The site to be bound on bacterial L-ectoine synthase posed a mixed chemical problem. Its strands and loops carried glycines and prolines, which offer little side chain to grip, alongside nonpolar leucine and methionine and charges of both signs. A binder had to cover this surface while compensating the polar groups for any water it displaced.

Target sequence: MIVVDKNDLLGTARDAAGPGWSSLRLLVKSDGMGFSMTETKVMPGTVLDLEYKHHIEACYCLSGSGRIVETDTGVEHVITPGVLYAPNAHDAHQVIVEGDVPFHLICVFSPALQGDEVHGPDGSYASS

The starting binder was a 112-residue nanobody: EVQLVESGGGLVQAGGSLRLSCVASGITLENKVMAWYRQPPGNERDWVATIYRDYTNYADSVKGRFTVSRDNAKNTLYLQMNSLEPEDTATYYCWDFDRDIWGQGTLVTVSS

Computed backbone of the complex, before any changes:
Amino acid sequence: MIVVDKNDLLGTARDAAGPGWSSLRLLVKSDGMGFSMTETKVMPGTVLDLEYKHHIEACYCLSGSGRIVETDTGVEHVITPGVLYAPNAHDAHQVIVEGDVPFHLICVFSPALQGDEVHGPDGSYASS
Amino acid sequence: EVQLVESGGGLVQAGGSLRLSCVASGITLENKVMAWYRQPPGNERDWVATIYRDYTNYADSVKGRFTVSRDNAKNTLYLQMNSLEPEDTATYYCWDFDRDIWGQGTLVTVSS
């Protein structure tokens, strides 16, 4: 049985961050679940360019709002609380924070993250 | 018990400066997403600045004039406000996003 209090993870290697974002890794590869789970925040005024070349992802919005722009087609999706989006084909996409509160997500990755990754220059997490 | 207490507000003339403080108790600021918001009289709350670790973001209206920082030894978040304008008049709040805790606010009045 795994039970995680996110406050025990703050400041550890599972508490990853970069310009305009944080990702708290609640479940990681060593937990043996077959996937990882993060609490992710994207701050107001932030635009991220992402392409997860080694993972697929599903993100569920808890609070705030964002706009997801598919890079190849220009198609836009408005994400508000209760809405999920999933780059299931390693889709290159842009995350744009709407409004003045953090875009707050629970995200699932498959295959699982090791837990200490940060985005590389190409907007991806390295495979391990 | 977690508390956030703002101070440093007051009346200042346009072009002046103020430094706001937010002292935290019951929580360590070092590893928290912390932010400053302001509520102008009769208006909605507006985002001003965010800090997480060494990463900072600012609203366009304050960029270049305001600086958010923290002192981990004093467990205090700061907002240095320079070149103040009458439109900066508001009650300023600090916010701990992770616990969704707000301070009581400190009033800043900028006269022309």

Residues are numbered sequentially along each chain, not by an antibody scheme, and every replacement was made in the binder. All structures and outcomes described here were predicted by a model, and none was measured in an experiment.

## Mutant 1: Tyr55→Phe

Tyr55, in the binder's CDR2 loop, lay against target Ala17, Gly18 and Pro19. With Tyr55→Phe, the binder was expected to bind less tightly than the starting design.

The ring moved to target Gly20 and Met43, and binder Trp47 and Asn57 lost hydrogen bonds to target Asp100 and Thr46, respectively. The hydroxyl had no identified partner, but may have helped position the ring in this pose.

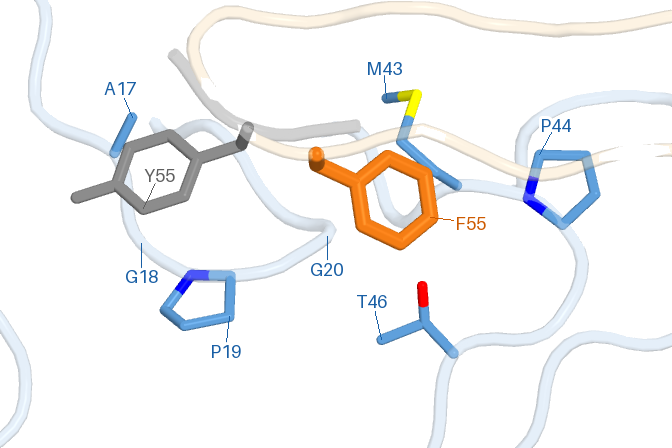
Tyr55→Phe near target Ala17 to Gly20 and Met43, with the old side chain gray, the new one orange and target residues blue. Here and below, any dashes link polar atoms that lie close in one sampled model; the text goes by what most predictions agree on, which may be fewer bonds.

## Mutant 2: Val33→Arg and Tyr55→His

Binder Val33, in CDR1, touched target Met43, while Tyr55 covered target Ala17 to Pro19. The two replacements were predicted to reduce affinity relative to the starting design.

Arg33 formed a salt bridge with target Asp15 and hydrogen bonds to target Ser22 and the Ala16 backbone, while His55 kept only target Gly18 and Pro19. Binder Tyr52 lost its hold on Asp15 and Ser22, so the arginine may have competed with a neighbor for partners.

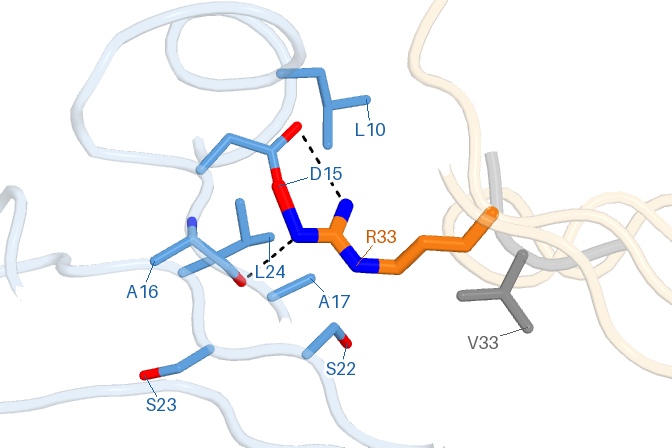
Val33→Arg beside target Asp15, Ala16 and Ser22.

## Mutant 3: Tyr55→Phe and Asp98→Glu

Binder Asp98, in CDR3, made a salt bridge with target Lys41. It was lengthened as Tyr55, beside target Pro19, lost its hydroxyl. The bottom line was poorer predicted binding than at the start.

The binder shifted, Glu98 paired with target Lys6 as well as Lys41, and Phe55 settled on target Met43. Since Tyr55→Phe was unfavorable alone, the added salt bridge apparently failed to make up for it.

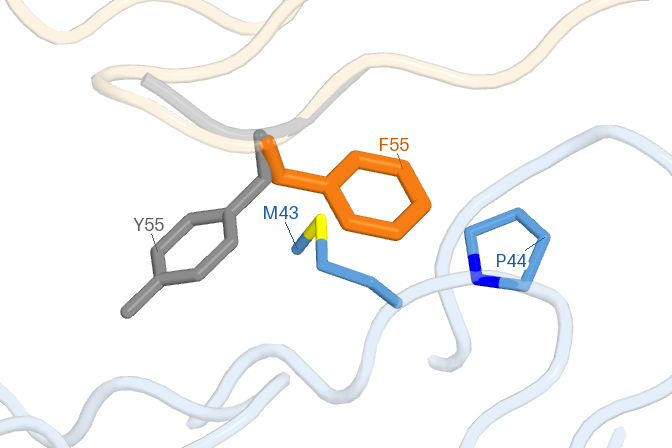
Tyr55→Phe near target Met43 and Pro44, with the old binder superimposed on the new pose.

## Mutant 4: Tyr55→Phe and Phe97→Asp

Binder Phe97, in CDR3, rested against target Lys41, Pro102 and His104, and Tyr55 against target Ala17 to Pro19. With both replaced, computed affinity worsened sharply from the starting design.

The binder could no longer be placed reliably. A short carboxylate is costly to strip of water and probably could not stand in for the ring, although its effect was not tested alone.

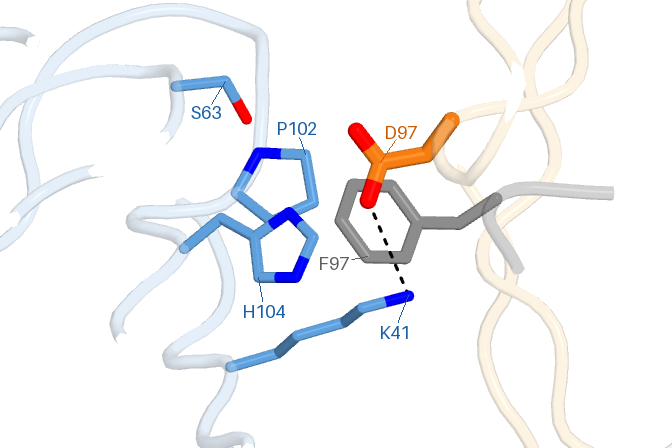
Phe97→Asp with target Lys41, Pro102 and His104.

## Mutant 5: Thr50→Glu and Phe97→Ser

Binder Thr50, in CDR2, touched target Met43, and Phe97 covered the patch around target Pro102. Carrying Thr50→Glu and Phe97→Ser, the binder was predicted to attach far less firmly than the starting design.

No dependable arrangement emerged. Placing a charge beside methionine and removing a large nonpolar ring were both plausible causes, but could not be separated.

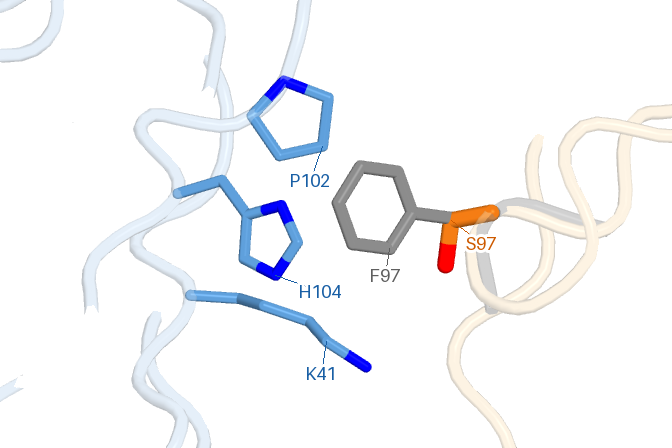
Phe97→Ser near target Lys41, Pro102 and His104, with the mutant superimposed on the earlier pose.

## Mutant 6: Tyr52→Arg

Binder Tyr52, in CDR2, hydrogen-bonded to target Asp15 and lay against target Ala17 and Ser22. The predicted effect of Tyr52→Arg was weaker binding than at the start.

Arg52 kept those neighbors and formed a salt bridge with Asp15, but binder Tyr37 and Tyr55 lost packing against target Asp100 and Ala17, respectively. A surface ion pair often gains little over hydration, and this one may not have repaid the loss of the ring.

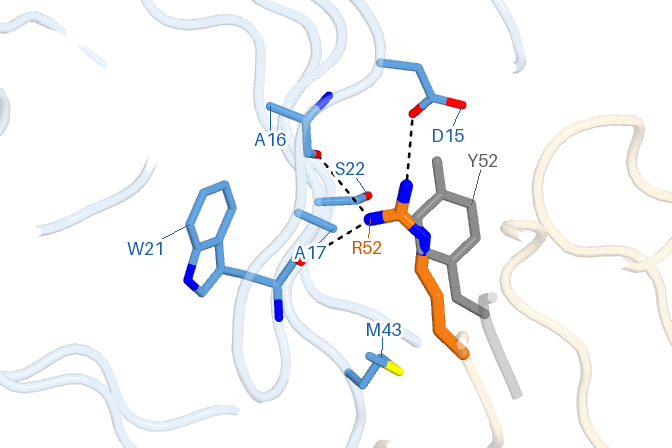
Tyr52→Arg among target Asp15, Ala17 and Ser22.

## Mutant 7: Tyr55→Arg

The binder's ring over target Ala17, Gly18 and Pro19 was exchanged for a flexible, charged chain. With Tyr55→Arg, the binder was expected to bind much less tightly than the starting design.

The complex was too uncertain for contacts to be read. This uncharged stretch plausibly suited a flat ring, which can lie against glycine and proline, and offered arginine no countercharge.

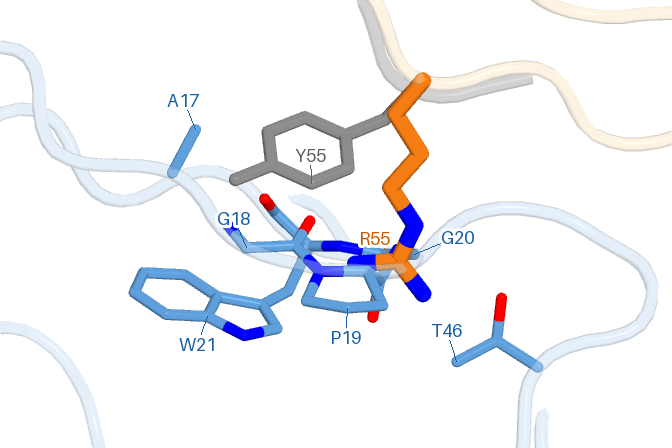
Tyr55→Arg near target Ala17 to Trp21, with the mutant superimposed on the earlier pose.

## Mutant 8: Asn57→Thr

Binder Asn57, in CDR2, hydrogen-bonded to target Thr46 and the backbone of target Pro44. The Asn57→Thr replacement was about neutral for predicted affinity, so the starting design was retained.

Thr57 kept only the backbone bond, and binder Tyr37 and Trp47 lost some contact with target Asp100. The bond to Thr46 therefore seemed to contribute little.

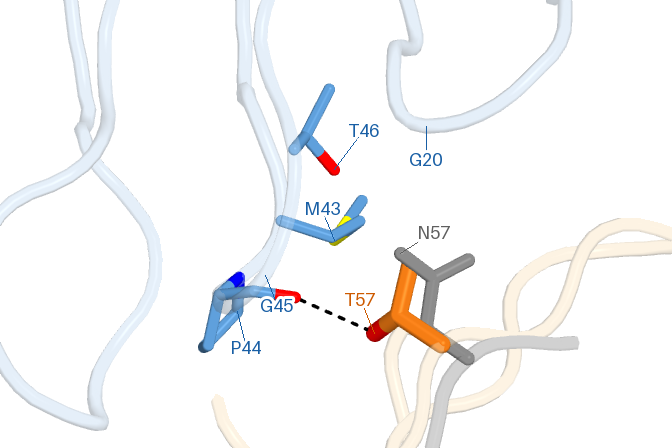
Asn57→Thr beside target Pro44, Gly45 and Thr46.

## Mutant 9: Asn57→Gly

This replacement removed the side chain that had reached target Pro44 and Thr46. On balance, predicted binding was essentially unaffected, and the starting design again stayed.

Gly57 made no lasting contact. The binder shifted, its Tyr37 left target Asp100, and its Tyr52 and Tyr55 reached target Met43. These gains may have offset the losses.

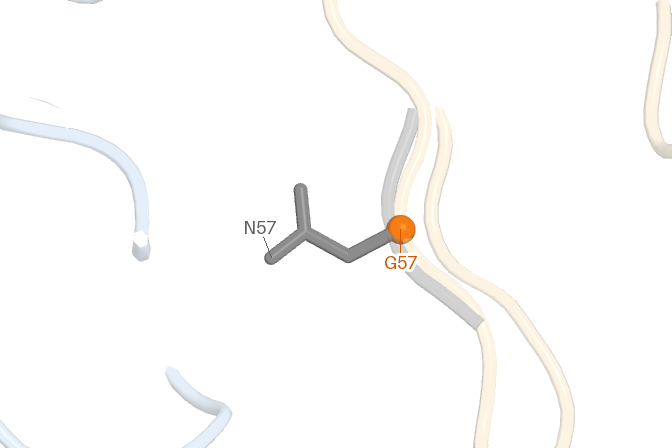
Asn57→Gly, with the old binder superimposed on the new pose and no target residue near enough to draw.

## Mutant 10: Asn31→Tyr

Binder Asn31, in CDR1, touched only Gly11 in a target loop. With Asn31→Tyr, computed affinity improved greatly over the start, and this became the best design so far.

Tyr31 covered target Leu10 as well as Gly11. Binder Tyr52 also left target Asp15, Ala17 and Ser22 and hydrogen-bonded to the backbone of target Gly18 and Gly20. The gain could have come from burying the leucine, from this rearrangement, or from both.

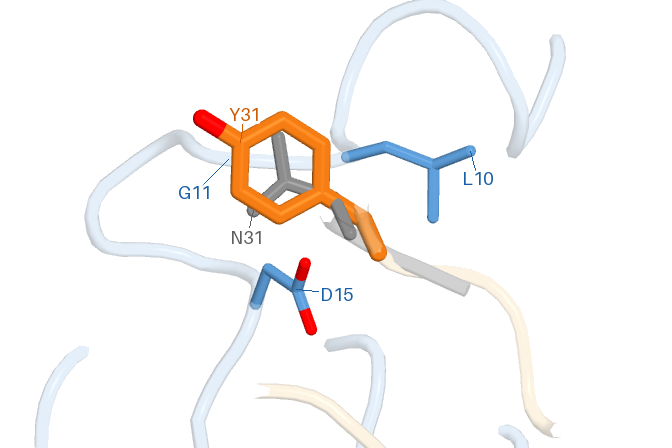
Asn31→Tyr with target Leu10, Gly11 and Asp15.

## Mutant 11: Phe97→Leu

In the Tyr31 design, binder Phe97 still met target Lys41, Pro102 and His104. Carrying Phe97→Leu, that binder was predicted to attach far less firmly.

Leu97 kept Lys41 and Pro102 but missed His104, and binder Trp95 lost target Val101. In this pose, the smaller, branched side chain apparently could not fill the ring's space.

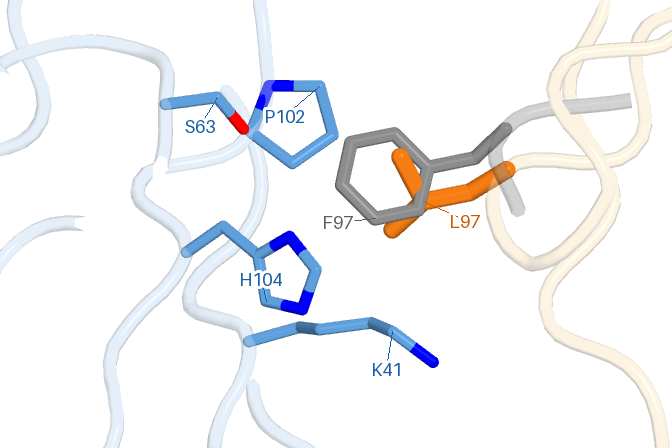
Phe97→Leu near target Lys41, Pro102 and His104.

## Mutant 12: Tyr52→Phe and Tyr55→Trp

Binder Tyr52 now hydrogen-bonded to the target backbone at Gly18, Gly20 and Trp21 and touched target Met43, while Tyr55 lay on target Ala17 to Pro19. The predicted effect of replacing both was much weaker binding than the Tyr31 design.

In a shifted pose, Phe52 met target Ser22 and Met43, and Trp55 met target Met43 and Pro44. Both rings had left the glycine-rich turn, which probably accounted for much of the loss.

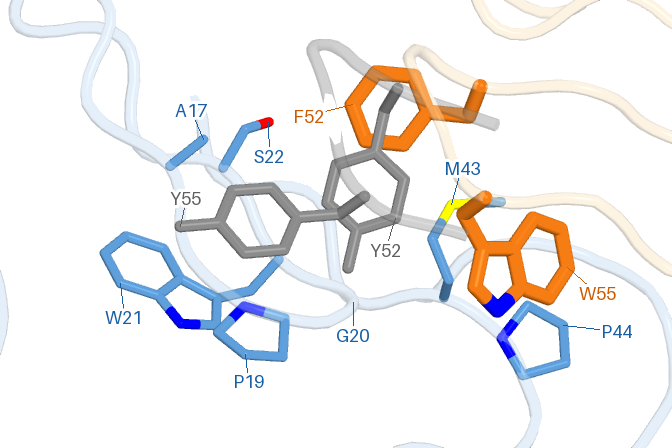
Tyr52→Phe and Tyr55→Trp with target Pro19 to Ser22, Met43 and Pro44.

## Mutant 13: Tyr52→Phe

Here only the hydroxyl of binder Tyr52 was removed, from its place at the target's Gly18 to Trp21 backbone. With Tyr52→Phe, the binder was expected to bind less tightly than the Tyr31 design.

Phe52 again moved to target Ser22 and Met43, the pose shifted, and binder Tyr37 lost target Asp100. The hydroxyl seemed to anchor the earlier pose, and the larger loss in mutant 12 suggested an additional cost from Trp55.

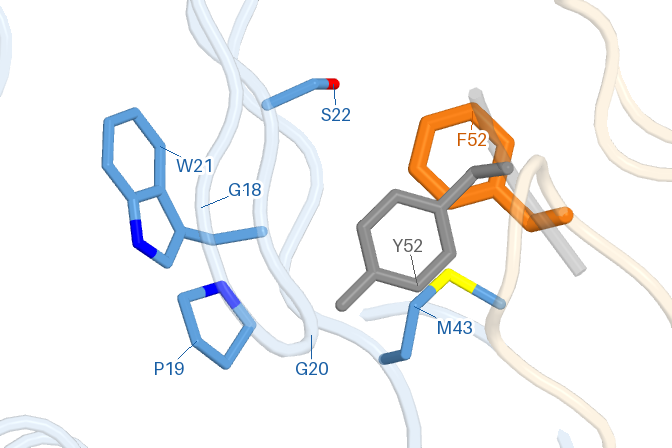
Tyr52→Phe beside target Gly18 to Ser22 and Met43.

## Mutant 14: Phe97→Leu and Asp98→Arg

Binder Phe97 touched target Lys41, Pro102 and His104. Binder Asp98 paired with target Lys6 and Lys41 but sat near the like charge of target Glu39. Together the replacements enhanced predicted affinity over the Tyr31 design, and both joined Tyr31 in the best design so far.

The binder shifted. Arg98 formed a salt bridge with Glu39, hydrogen-bonded to target Ser22 and the backbones of Ser22 and Glu39, and lay along target Leu10 and Leu24. Leu97 met target Ser22, Lys41, Met43 and Pro102, and both new residues hydrogen-bonded to Lys41 through their backbones. Binder Tyr31 lost its contacts with target Leu10 and Gly11.

Leucine alone had been strongly unfavorable, so arginine made the difference in this background. Its new interactions presumably outweighed repulsion from the nearby target lysines.

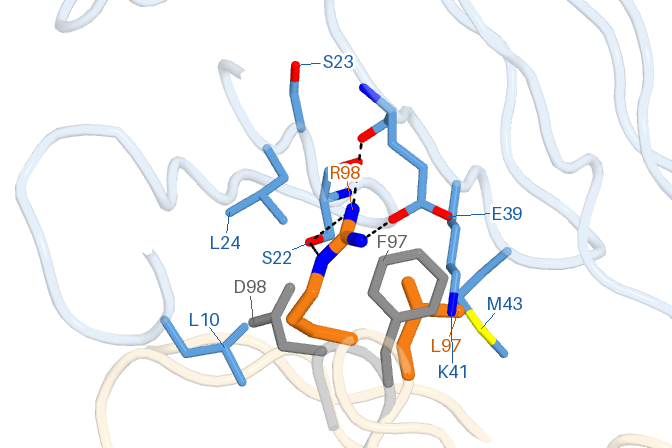
Phe97→Leu and Asp98→Arg among target Leu10, Ser22, Leu24, Glu39 and Lys41, with the old binder superimposed on the new pose.

## Mutant 15: Tyr55→Phe and Asn57→Gln

In the new pose, binder Tyr55 touched target Pro19 and Gly20, and Asn57 hydrogen-bonded to the backbone of target Gly45. The bottom line was little change in predicted binding, and the pair was not carried forward.

Phe55 kept Pro19, while Gln57 kept the hydrogen bond and also pressed against Gly45. Either the hydroxyl mattered less in this pose or the glutamine compensated for its loss.

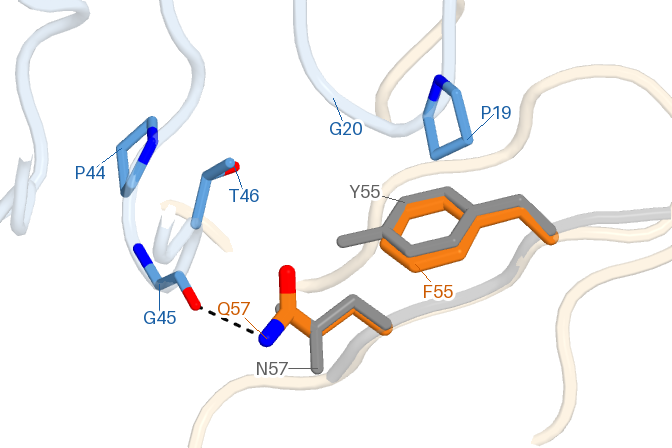
Tyr55→Phe and Asn57→Gln near target Pro19, Gly20 and Gly45.

## Mutant 16: Tyr52→Phe

Binder Tyr52 now lay across target Ala17, Gly18 and Pro19 and hydrogen-bonded to the Ala17 backbone. With Tyr52→Phe, computed affinity was roughly maintained, and the best design so far kept its tyrosine.

Phe52 lost the bond but preserved the packing. In contrast to mutant 13, the ring seemed to do most of the work, so the hydroxyl's value apparently depended on the pose.

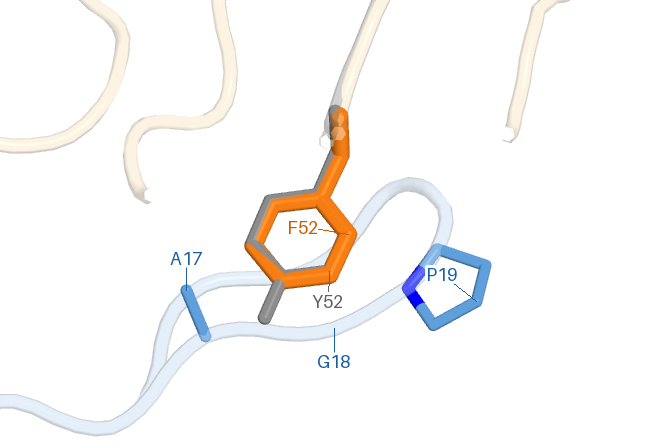
Tyr52→Phe with target Ala17, Gly18 and Pro19.

## Mutant 17: Ala35→Gly and Tyr52→Gly

Binder Ala35, in CDR1, only grazed target Met43, whereas Tyr52 covered target Ala17 to Pro19. Carrying both glycines, the binder was predicted to attach far less firmly than the best design so far.

Gly35 remained at the fringe of Met43, and Gly52 held no persistent contact. Loss of the ring was the likelier cause, although either glycine could have loosened the binder's backbone.

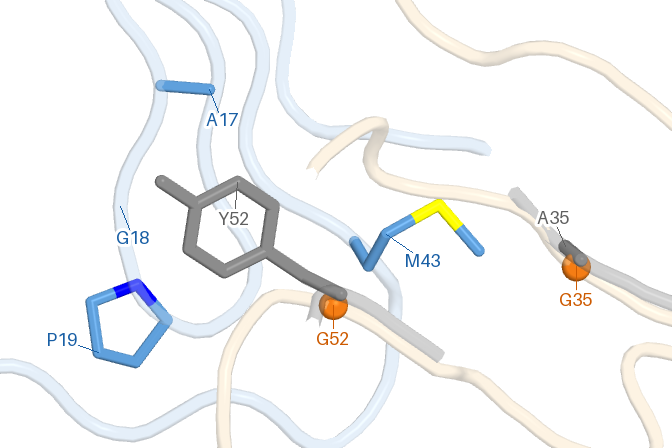
Ala35→Gly and Tyr52→Gly with target Ala17 to Pro19 and Met43.

## Mutant 18: Tyr52→Val

The same binder ring over target Ala17 to Pro19 was exchanged for a short, branched side chain. The predicted effect of Tyr52→Val was much weaker binding than the best design so far.

No trustworthy pose was obtained. Since phenylalanine had been tolerated here, the position probably needed the reach and flat face of a ring as well as nonpolar character.

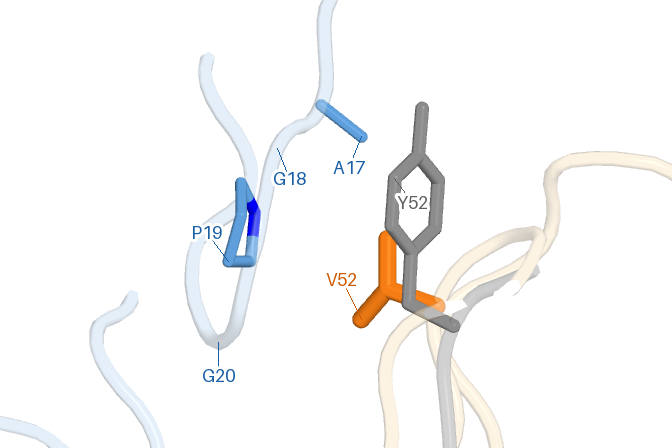
Tyr52→Val beside target Ala17 to Gly20.

## What the predictions favored

The best design overall was mutant 14, carrying Asn31→Tyr, Phe97→Leu and Asp98→Arg. Its interface was modelled with confidence, and it was predicted to bind far better than the start.

Final sequence: EVQLVESGGGLVQAGGSLRLSCVASGITLEYKVMAWYRQPPGNERDWVATIYRDYTNYADSVKGRFTVSRDNAKNTLYLQMNSLEPEDTATYYCWDLRRDIWGQGTLVTVSS

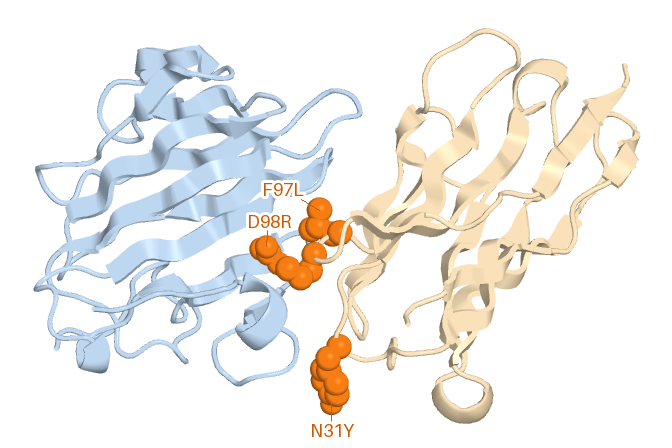
The whole final complex, with the target pale blue, the binder pale orange and side chains that differ from the start as orange spheres.

The predictions favored aromatic rings at binder positions 52 and 55, laid over the target's turn from Ala17 to Gly20. Tyrosine served in each successive best design, while phenylalanine was tolerated only in the final pose. In CDR3 they favored Arg98, reaching past target Leu10 and Leu24 to Ser22 and Glu39, beside a nonpolar residue at 97, where leucine served only together with that arginine.

Binder Tyr37, Trp47, Thr50 and Trp95 supplied the surface around target Met43, Pro44, Asp100 and Pro102, although none was varied alone. Tyrosine at binder position 31 brought a large predicted gain, but its role after the pose shifted went untested. Binder position 57 accepted several side chains.

The changes to avoid, by these predictions, were small side chains at binder position 52, arginine at 52 or 55, tryptophan at 55, and probably small polar residues at 97. An added salt bridge was not enough when it came with a lost or displaced ring along the target's turn.